The surface this nanobody covers on its target, a RICIN domain-containing protein from Bifidobacterium adolescentis, combines a helical stretch near the N-terminus, neighboring strands, and polar loops rich in serine and asparagine.

Target sequence: MSGQTDRDVLDALAKKHRSDLADGTYVVASALDGGKVLDVSNGSHDNGANVQLWTSNGTTAQKWMMSHDKKGYVTLTNTGSGKPMDVRYGEAHEGTSIQQWDSNGTRSQKWIAIQDGSSYKFVSALNSSLVLDVRYGETTNGTNVQLWTSNNSKAQQWTFFPSPAMH

Starting nanobody: EVQLVESGGGLVQPGGSLRLSCAASGGIIPYTVSGWFRQAPGKEREFVAAIRWTRYTVAYADSVKGRFTISADNSKNTAYLQMNSLKPEDTAVYYCAKKKGNRKWDWGQGTLVTVSS

In silico complex, binder last:
């Protein structure tokens, strides 16, 4: 019952916000520091590789293909590995780290992009209150990215810079 | 355990309006999402409306969009549902639900809305 309650709310939000951010390939920067972007650690192609904050460097480890499903949920697929951004073990709680993992169609790999001015908040499809967050609001290289309860901080705001494929 | 108490239900003619309220007892609670659900006799409970506080946004079921307005006053831990242009199909028990932080939903006991001539 409570899980269905949250899914109903998430589905309504996904539908409402499906046009907030267009499909495309992006570099995704933290609002805390526009030079720091979502990055697959060490450029790994492996399942379970961590997603972190790192200085923008133009590599495919930092480029994410975004697409919507029919309900309006988005997936963010790393262009280097072909793997979507994924909530580790499907664990919808504060502090859960973000990884890349083979596409599996689960809510662990789905998000709602909600526009907030020129930036976006990413709500996990696992829990209507949990969003993509920079741990402790730090911007040093290697800073962990996690799920955290939604608040109004810049640690939870993301700017999308188009990065079309070059070939 | 927090108790949610709905009020404002009743009997109303088609085309009429009602305002539902949902207050939380037990002190100040940092709810992140508030919602309304309804259940007509012989039907499953269905989503009506939700309001999200951090990055403020509201969402509605298609059947009520344009007629119902959800709002909330977090300083009073109270959510509201303004129901206009009511139809017989809106007859149901209306339930308030609120999510504390990122945890499970708290539910009220429901308030009956009957739309009949």
């Amino acid at each position: 019952m409570s899980g269905q309650t949250d899914r109903d709310v998430l589905d309504a939000l996904a539908k409402k916000h499906r046009s907030d951010l267009a499909d495309g390939t992006y570099v995704v920067a933290s609002a805390l520091d526009g030079g720091k972007v979502l990055d697959v650690s060490n450029g790994s192609h492996d399942n379970g590789a961590n997603v972190q904050l790192w200085t923008s460097n133009g590599t495919t480890a930092q480029k994410w293909m975004m697409s919507h499903d029919k309900k309006g949920y988005v997936t963010l697929t790393n262009t280097g590995s072909g793997k979507p951004m994924d909530v580790r073990y499907g664990e919808a709680h504060e502090g859960t780290s973000i990884q890349q993992w083979d596409s599996n169609g689960t809510r662990s790999q789905k998000w709602i992009a909600i526009q907030d001015g020129s930036s976006y908040k990413f709500v996990s499809a696992l829990n209507s209150s949990l969003v993509l967050d920079v741990r402790y609001g730090e911007t040093t290289n290697g800073t962990n990215v996690q799920l955290w309860t939604s608040n109004n901080s810049k640690a939870q705001q993301w700017t999308f810079f188009p990065s079309p494929a070059m070939h | 355990e927090v108790q949610l108490v709905e009020s404002g239900g009743g009997l109303v003619q088609p085309g009429g309006s009602l305002r539902l309220s949902c207050a939380a007892s037990g002190g100040i609670i940092p709810y992140t999402v508030s919602g309304w659900f309804r259940q007509a006799p012989g039907k499953e409970r269905e989503f009506v409306a939700a309001i999200r506080w951090t990055r403020y946004t509201v969402a509605y079921a298609d059947s009520v969009k344009g007629r119902f307005t959800i709002s909330a006053d977090n300083s009073k831990n109270t959510a509201y549902l303004q129901m206009n242009s009511l139809k017989p199909e809106d007859t149901a028990v209306y339930y308030c639900a609120k999510k504390k932080g990122n945890r499970k939903w708290d539910w009220g006991q429901g308030t009956l809305v009957t739309v009949s001539s």

Numbering runs sequentially along each chain, with no antibody scheme. Every structure and binding outcome here is computed, not measured. Swaps are always in the binder, and each variant is made from and compared with the best design so far, called the reference.

Would you expect T54G, T57D and W105A together to improve, impair or maintain binding? They likely impair it severely. In the reference, T54 and T57 of CDR2 hydrogen-bond to target S150 and H17 respectively, while W105 of CDR3 lies against the target helix. The variant cannot be placed reliably, so its contacts offer no explanation.

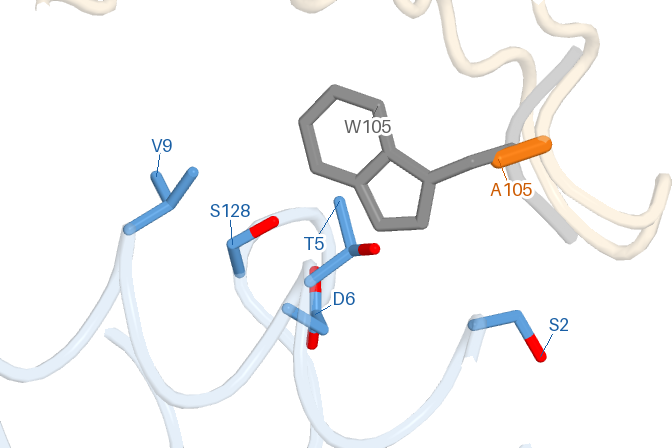
W105A is overlaid on the earlier pose near target T5, D6 and V9, with the old side chain gray, the new one orange and target residues blue. The close-ups each come from a single predicted structure, whose polar contacts are dashed; the text goes by what most predictions agree on, which may be fewer bonds.

Is R55L, in CDR2, an improvement or a regression? A predicted improvement, and it becomes the reference. Leucine gives up arginine's hydrogen bond to the target Q115 backbone but still rests against target I114, D116 and K121, and binder T54 gains a backbone hydrogen bond to target S150. A neutral, greasy side chain may sit more comfortably beside an isoleucine and a positively charged lysine.

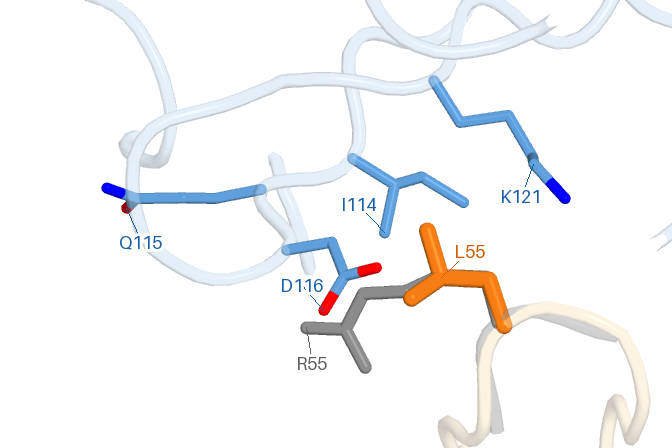
R55L is shown beside target I114, Q115, D116 and K121.

Would T32Q, A50Y, T54N and N102T be expected to raise or lower binding? Lower it sharply, most likely. In the reference, T32 of CDR1, T54, and N102 of CDR3 all hydrogen-bond to the target's loops, while little A50 of CDR2 touches target V9. Tyrosine could crowd that spot, but with no dependable structure, no one swap can be blamed.

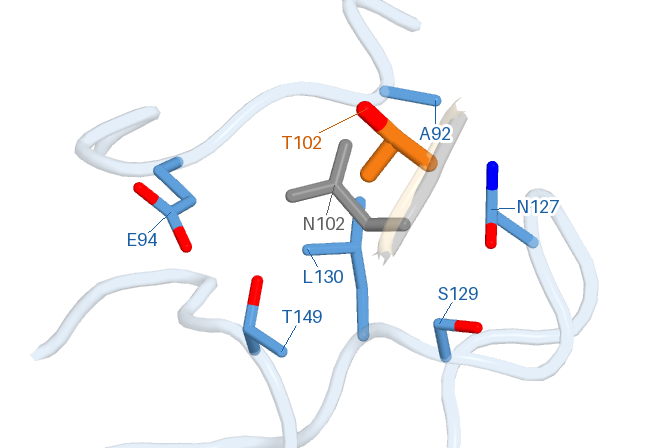
N102T appears with target E94, N127, L130 and T149.

Is the variant with K99I, N102Y and W105S an improvement? No, it is predicted to be a long step backward. These CDR3 swaps remove the side chains that form a salt bridge to target D6, hydrogen-bond to target E94 and T149, and cover part of the helix. No convincing bound arrangement emerges to show what their replacements do.

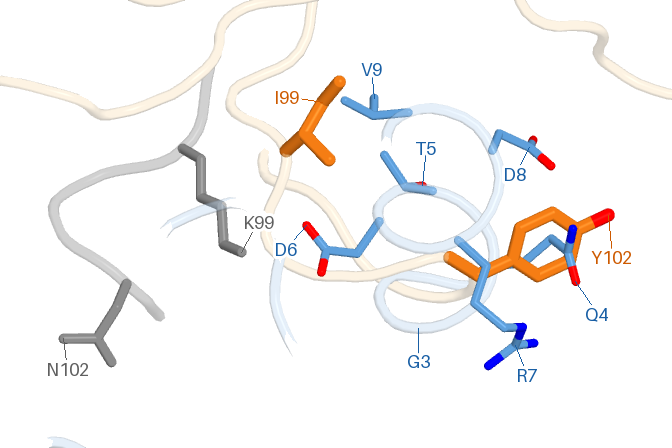
N102Y and K99I are overlaid on the earlier pose, with target residues G3 through V9.

What is the predicted consequence of K99I alone? Decline, and a steep one. Lysine pairs with target D6 and hydrogen-bonds to target N127 and S128, linking helix and loop. Isoleucine, shorter and without a charged tip, hardly reaches them. Binder T54 and N102 also lose hydrogen bonds, suggesting that the disturbance spreads.

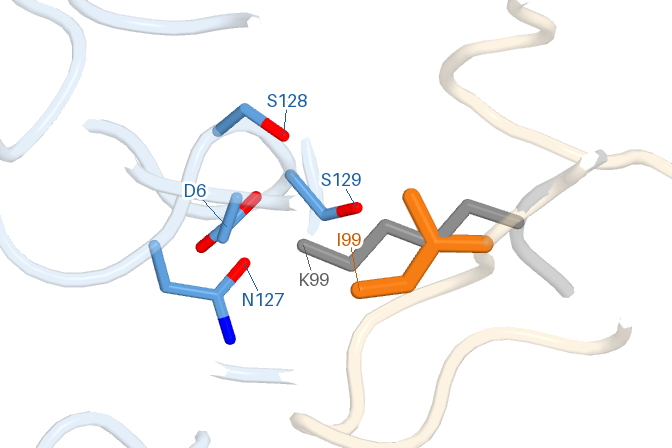
K99I is drawn with target D6, N127, S128 and S129.

Should you prioritize a variant combining R52F, K99I and N102F? There is no particular reason to; predicted binding is about unchanged, and the reference stays. In CDR2, R52 hydrogen-bonds to target S150 but sits near the like charge of target K121, whereas F52 settles against target V9 and L13. F102 trades side-chain hydrogen bonds for contact with target H93 and E94, still touching L130. Since I99 remains largely detached, one or both phenylalanines apparently make up for it.

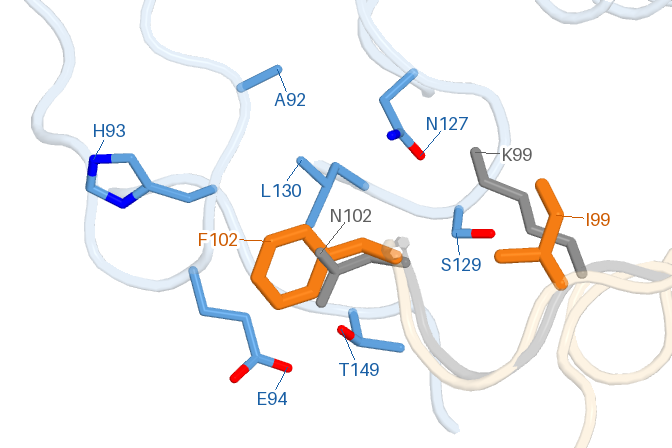
N102F and K99I are shown with target H93, E94, N127 and L130.

Are T32R, K99I and W105A predicted to improve, impair or maintain binding? They likely impair it greatly. The residues replaced hold target S129, the D6 salt bridge and the helix face around T5 and V9. The variant's placement is too uncertain to interpret, although K99I is already costly by itself.

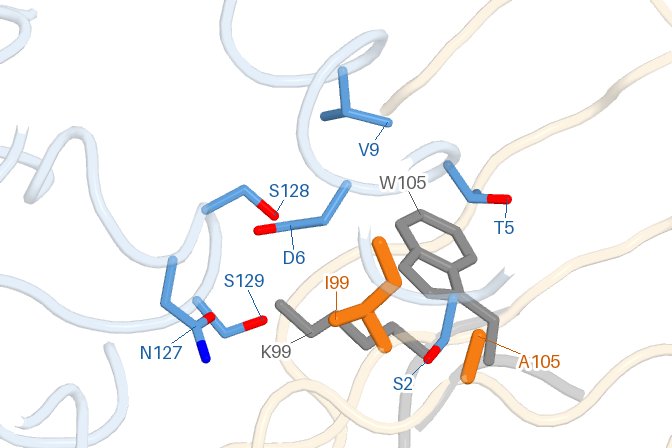
K99I and W105A appear near target T5, D6, V9 and N127.

Is the combination of V33S, T54Y and G101S an improvement or a regression? A large predicted regression. In the reference, V33 of CDR1 only grazes the target, T54 nestles against target S150 and N151, and the G101 backbone hydrogen-bonds to target S129. Tyrosine may be too bulky for threonine's place, but there is no trustworthy structure to check.

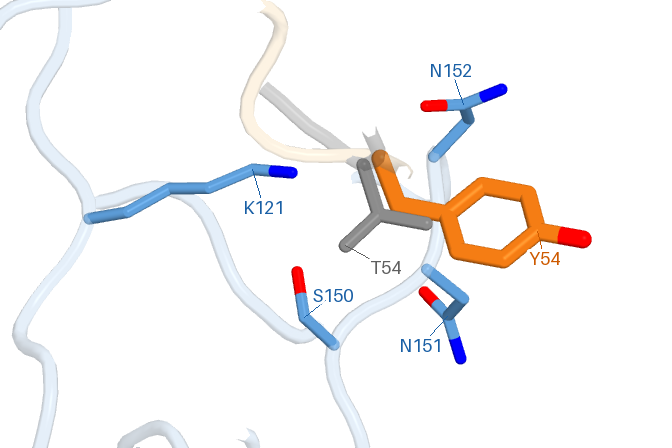
T54Y is drawn beside target K121, S150, N151 and N152.

Would T57D alone raise or lower predicted binding? Lower it, most likely. Aspartate turns a hydrogen bond with target K16 into a salt bridge and keeps hold of target H17. However, binder T54 loses backbone hydrogen bonds to target K121 and S150, and binder L55 leaves target I114. The new charge pair seems not to repay the loosening of CDR2.

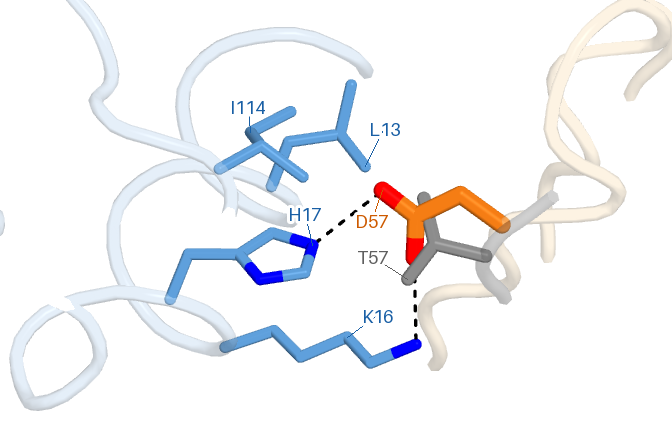
T57D is shown with target L13, K16, H17 and I114.

Is the variant with R52F, K100D and G101R an improvement? Yes, a predicted improvement, and all three swaps enter the reference. F52 again meets target V9 and L13, and the positive charge near target K121 is gone. Binder L55 reaches target V123, and binder Y56 reaches target N152. Position 100 has no lasting contact before or after, and R101 has none here, losing glycine's backbone bond to target S129. The contacts point to F52, though no variant isolates it.

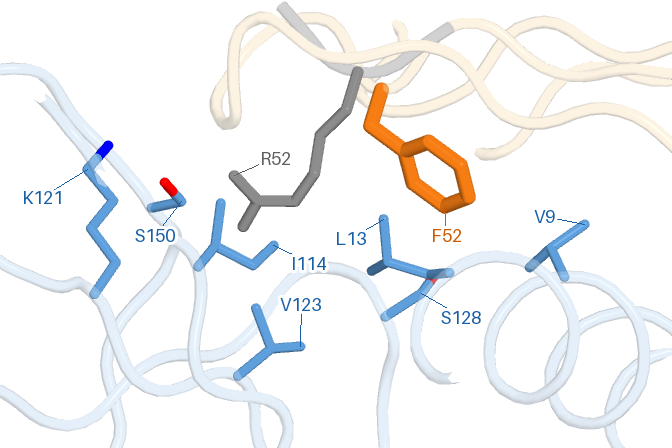
R52F appears with target V9, L13, K121 and S150.

What verdict describes the expected effect of T54R, V58T, R103G and W105A? Decline, by a wide margin. R54 loses threonine's backbone bonds to target K121 and S150, G103 lets go of target N127, and A105 leaves the helix surface that tryptophan covers. A new hydrogen bond from binder T58 to target K16 and a salt bridge from binder R101 to target E94 apparently cannot compensate.

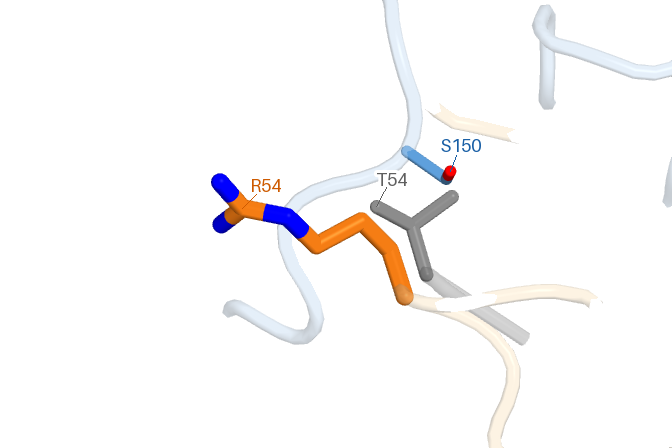
T54R is drawn next to target S150.

Should you prioritize F52L, T57D, V58T and W105V together? Yes; predicted binding rises, and this becomes the reference. L52 preserves contact with target V9 and L13. D57 forms a salt bridge with target K16, hydrogen-bonds to H17 and now leans on L13, while T58 keeps the backbone bond to target K16. V105 covers less than tryptophan but retains target S2 and T5, and binder F37 and A50 gain helix contacts. T57D is unfavorable alone in an earlier reference, so either its surroundings matter or the other swaps outweigh it.

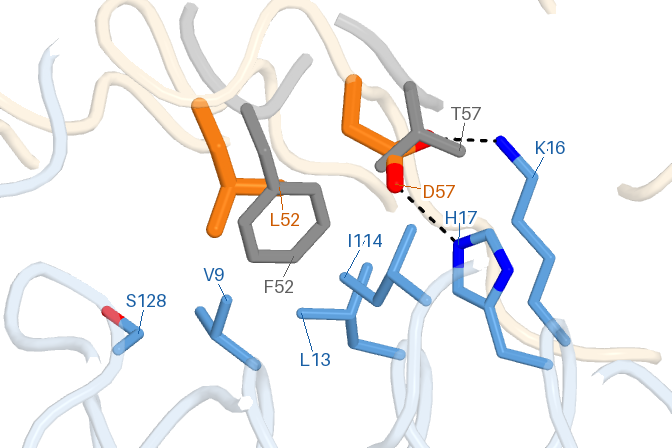
T57D and F52L are shown with target V9, L13, K16 and H17.

Would you expect L52Q, L55P and T58D to improve, impair or maintain binding? They likely impair it badly. Polar Q52 withdraws from target V9 and scarcely meets L13. Proline, which has no backbone NH to donate, loses L55's backbone bond to target K121 and its contacts with target V123 and S150. D58 adds a salt bridge to target K16, but the lost fit probably matters more.

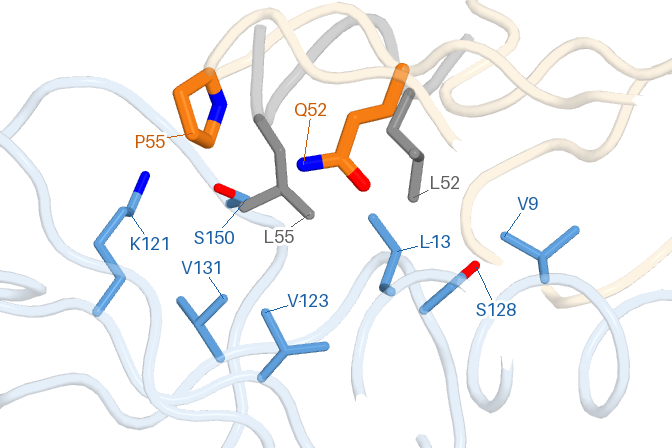
L55P and L52Q appear with target V9, L13, K121 and V123.

Is the variant with D57E, T58E and R101L an improvement or a regression? A predicted regression. E57 keeps aspartate's bonds to target K16 and H17, and E58 keeps its backbone bond. In the current reference, R101 forms a salt bridge with target E94 and a hydrogen bond with target T149. Leucine touches target E94 and L130 but can make neither bond, a plausible source of the loss.

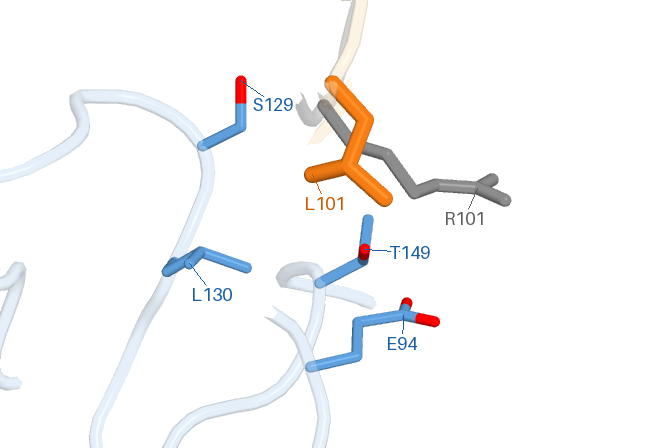
R101L is drawn with target E94, S129, L130 and T149.

Are T32Q, T54N and D57Y expected to raise or lower binding? Lower it considerably, most likely. Q32 loses the hydrogen bond to target S129, and N54 no longer holds target S150. Y57 abandons target K16 and H17 for I114 and K121, while binder L55 loses its grip on target K121 and V123, perhaps displaced by the ring.

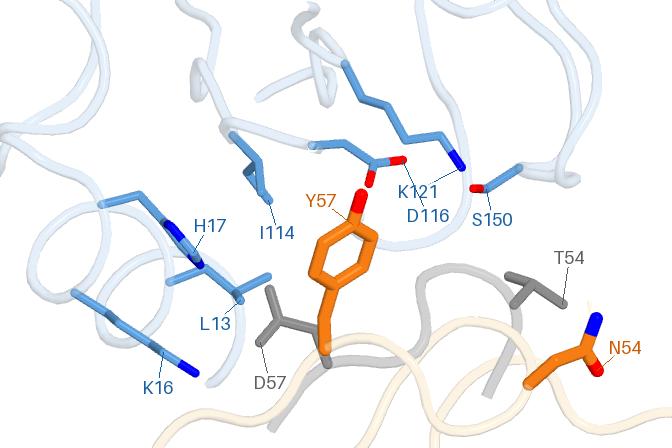
D57Y and T54N are shown with target K16, H17, I114, K121 and S150.

Do T32R, T54S and R103H improve on the reference? No, they are a major step backward in the prediction. R32 touches target T149 instead of bonding to S129. S54 keeps a backbone bond to target S150 but loses the side-chain one. H103 hydrogen-bonds to target N127 and touches L130, yet gives up arginine's contacts with target D6 and L126. The cost may well be shared.

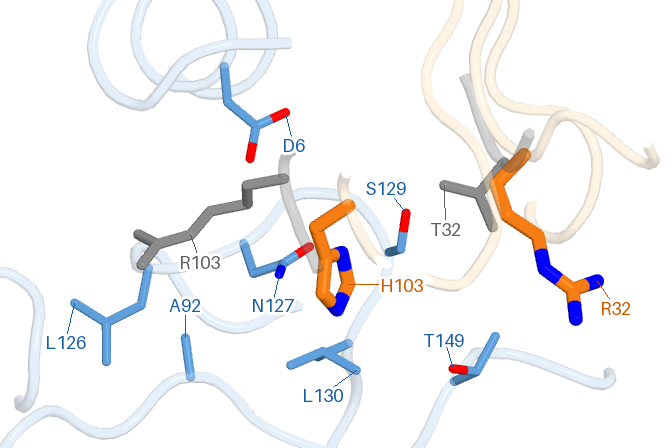
R103H and T32R appear with target D6, L126, N127, S129 and T149.

What is L52T expected to do to binding? Weaken it. Threonine, shorter and more polar than leucine, loses target V9 and only brushes L13. Binder V33 picks up contact with target V9, but binder T54 loses a hydrogen bond to target S150 and binder L55 slips off target K121. A hydrophobic side chain here seems to steady the rest of CDR2.

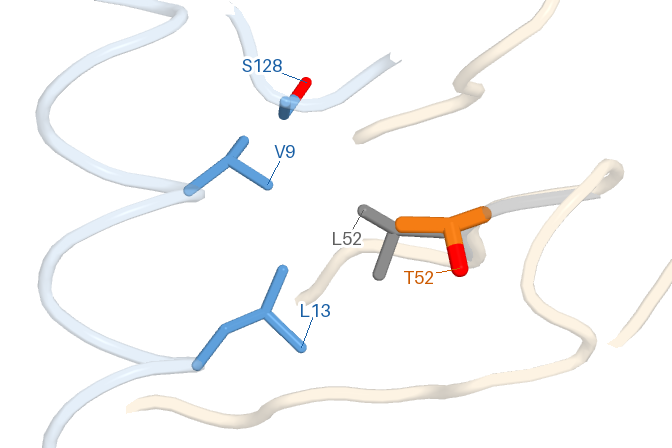
L52T is drawn beside target V9, L13 and S128.

The best design overall carries R52L, R55L, T57D, V58T, K100D, G101R and W105V relative to the start. It is predicted to bind far better than the starting nanobody, and its interface is modelled with confidence.

Final sequence: EVQLVESGGGLVQPGGSLRLSCAASGGIIPYTVSGWFRQAPGKEREFVAAILWTLYDTAYADSVKGRFTISADNSKNTAYLQMNSLKPEDTAVYYCAKKDRNRKVDWGQGTLVTVSS

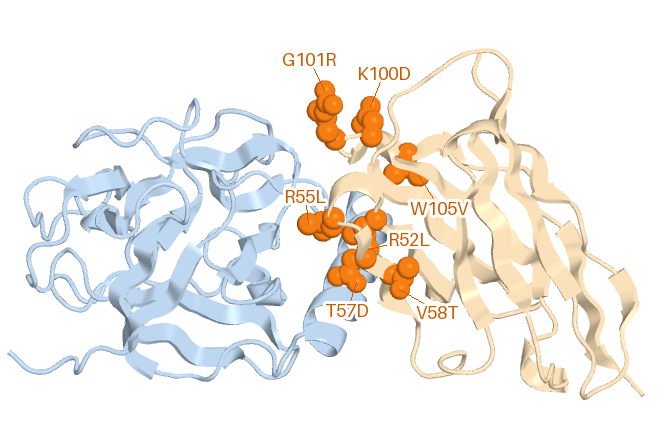
The whole final complex shows the target in pale blue and the binder in pale orange, with side chains that differ from the start as orange spheres.

What, then, does this target want from a binder? The predictions favor hydrophobic side chains in CDR2: leucine or phenylalanine at 52 against target V9 and L13, and leucine at 55 against target K121 and V123. Binder F37, F47, A50, A59 and W107 line the helix, along with tryptophan or valine at 105. Binder D62 pairs with target K15, and binder D57 with target K16, though D57 shows no benefit alone.

Along the loops, the predictions favor polar partners. The clearest is binder K99, joining target D6 to the N127 to S129 loop. Arginines at 101 and 103 reach target E94 and D6 respectively, and small threonines at 32 and 54 hydrogen-bond to target S129 and S150, although these positions are only ever changed alongside others.

The predictions argue against polar residues at 52, arginine at 55, and removing K99 without compensation. Less directly, they warn against proline at 55, tyrosine at 57, alanine or serine at 105, and replacing T32 or T54. They do not favor gaining a salt bridge at the expense of the surrounding fit.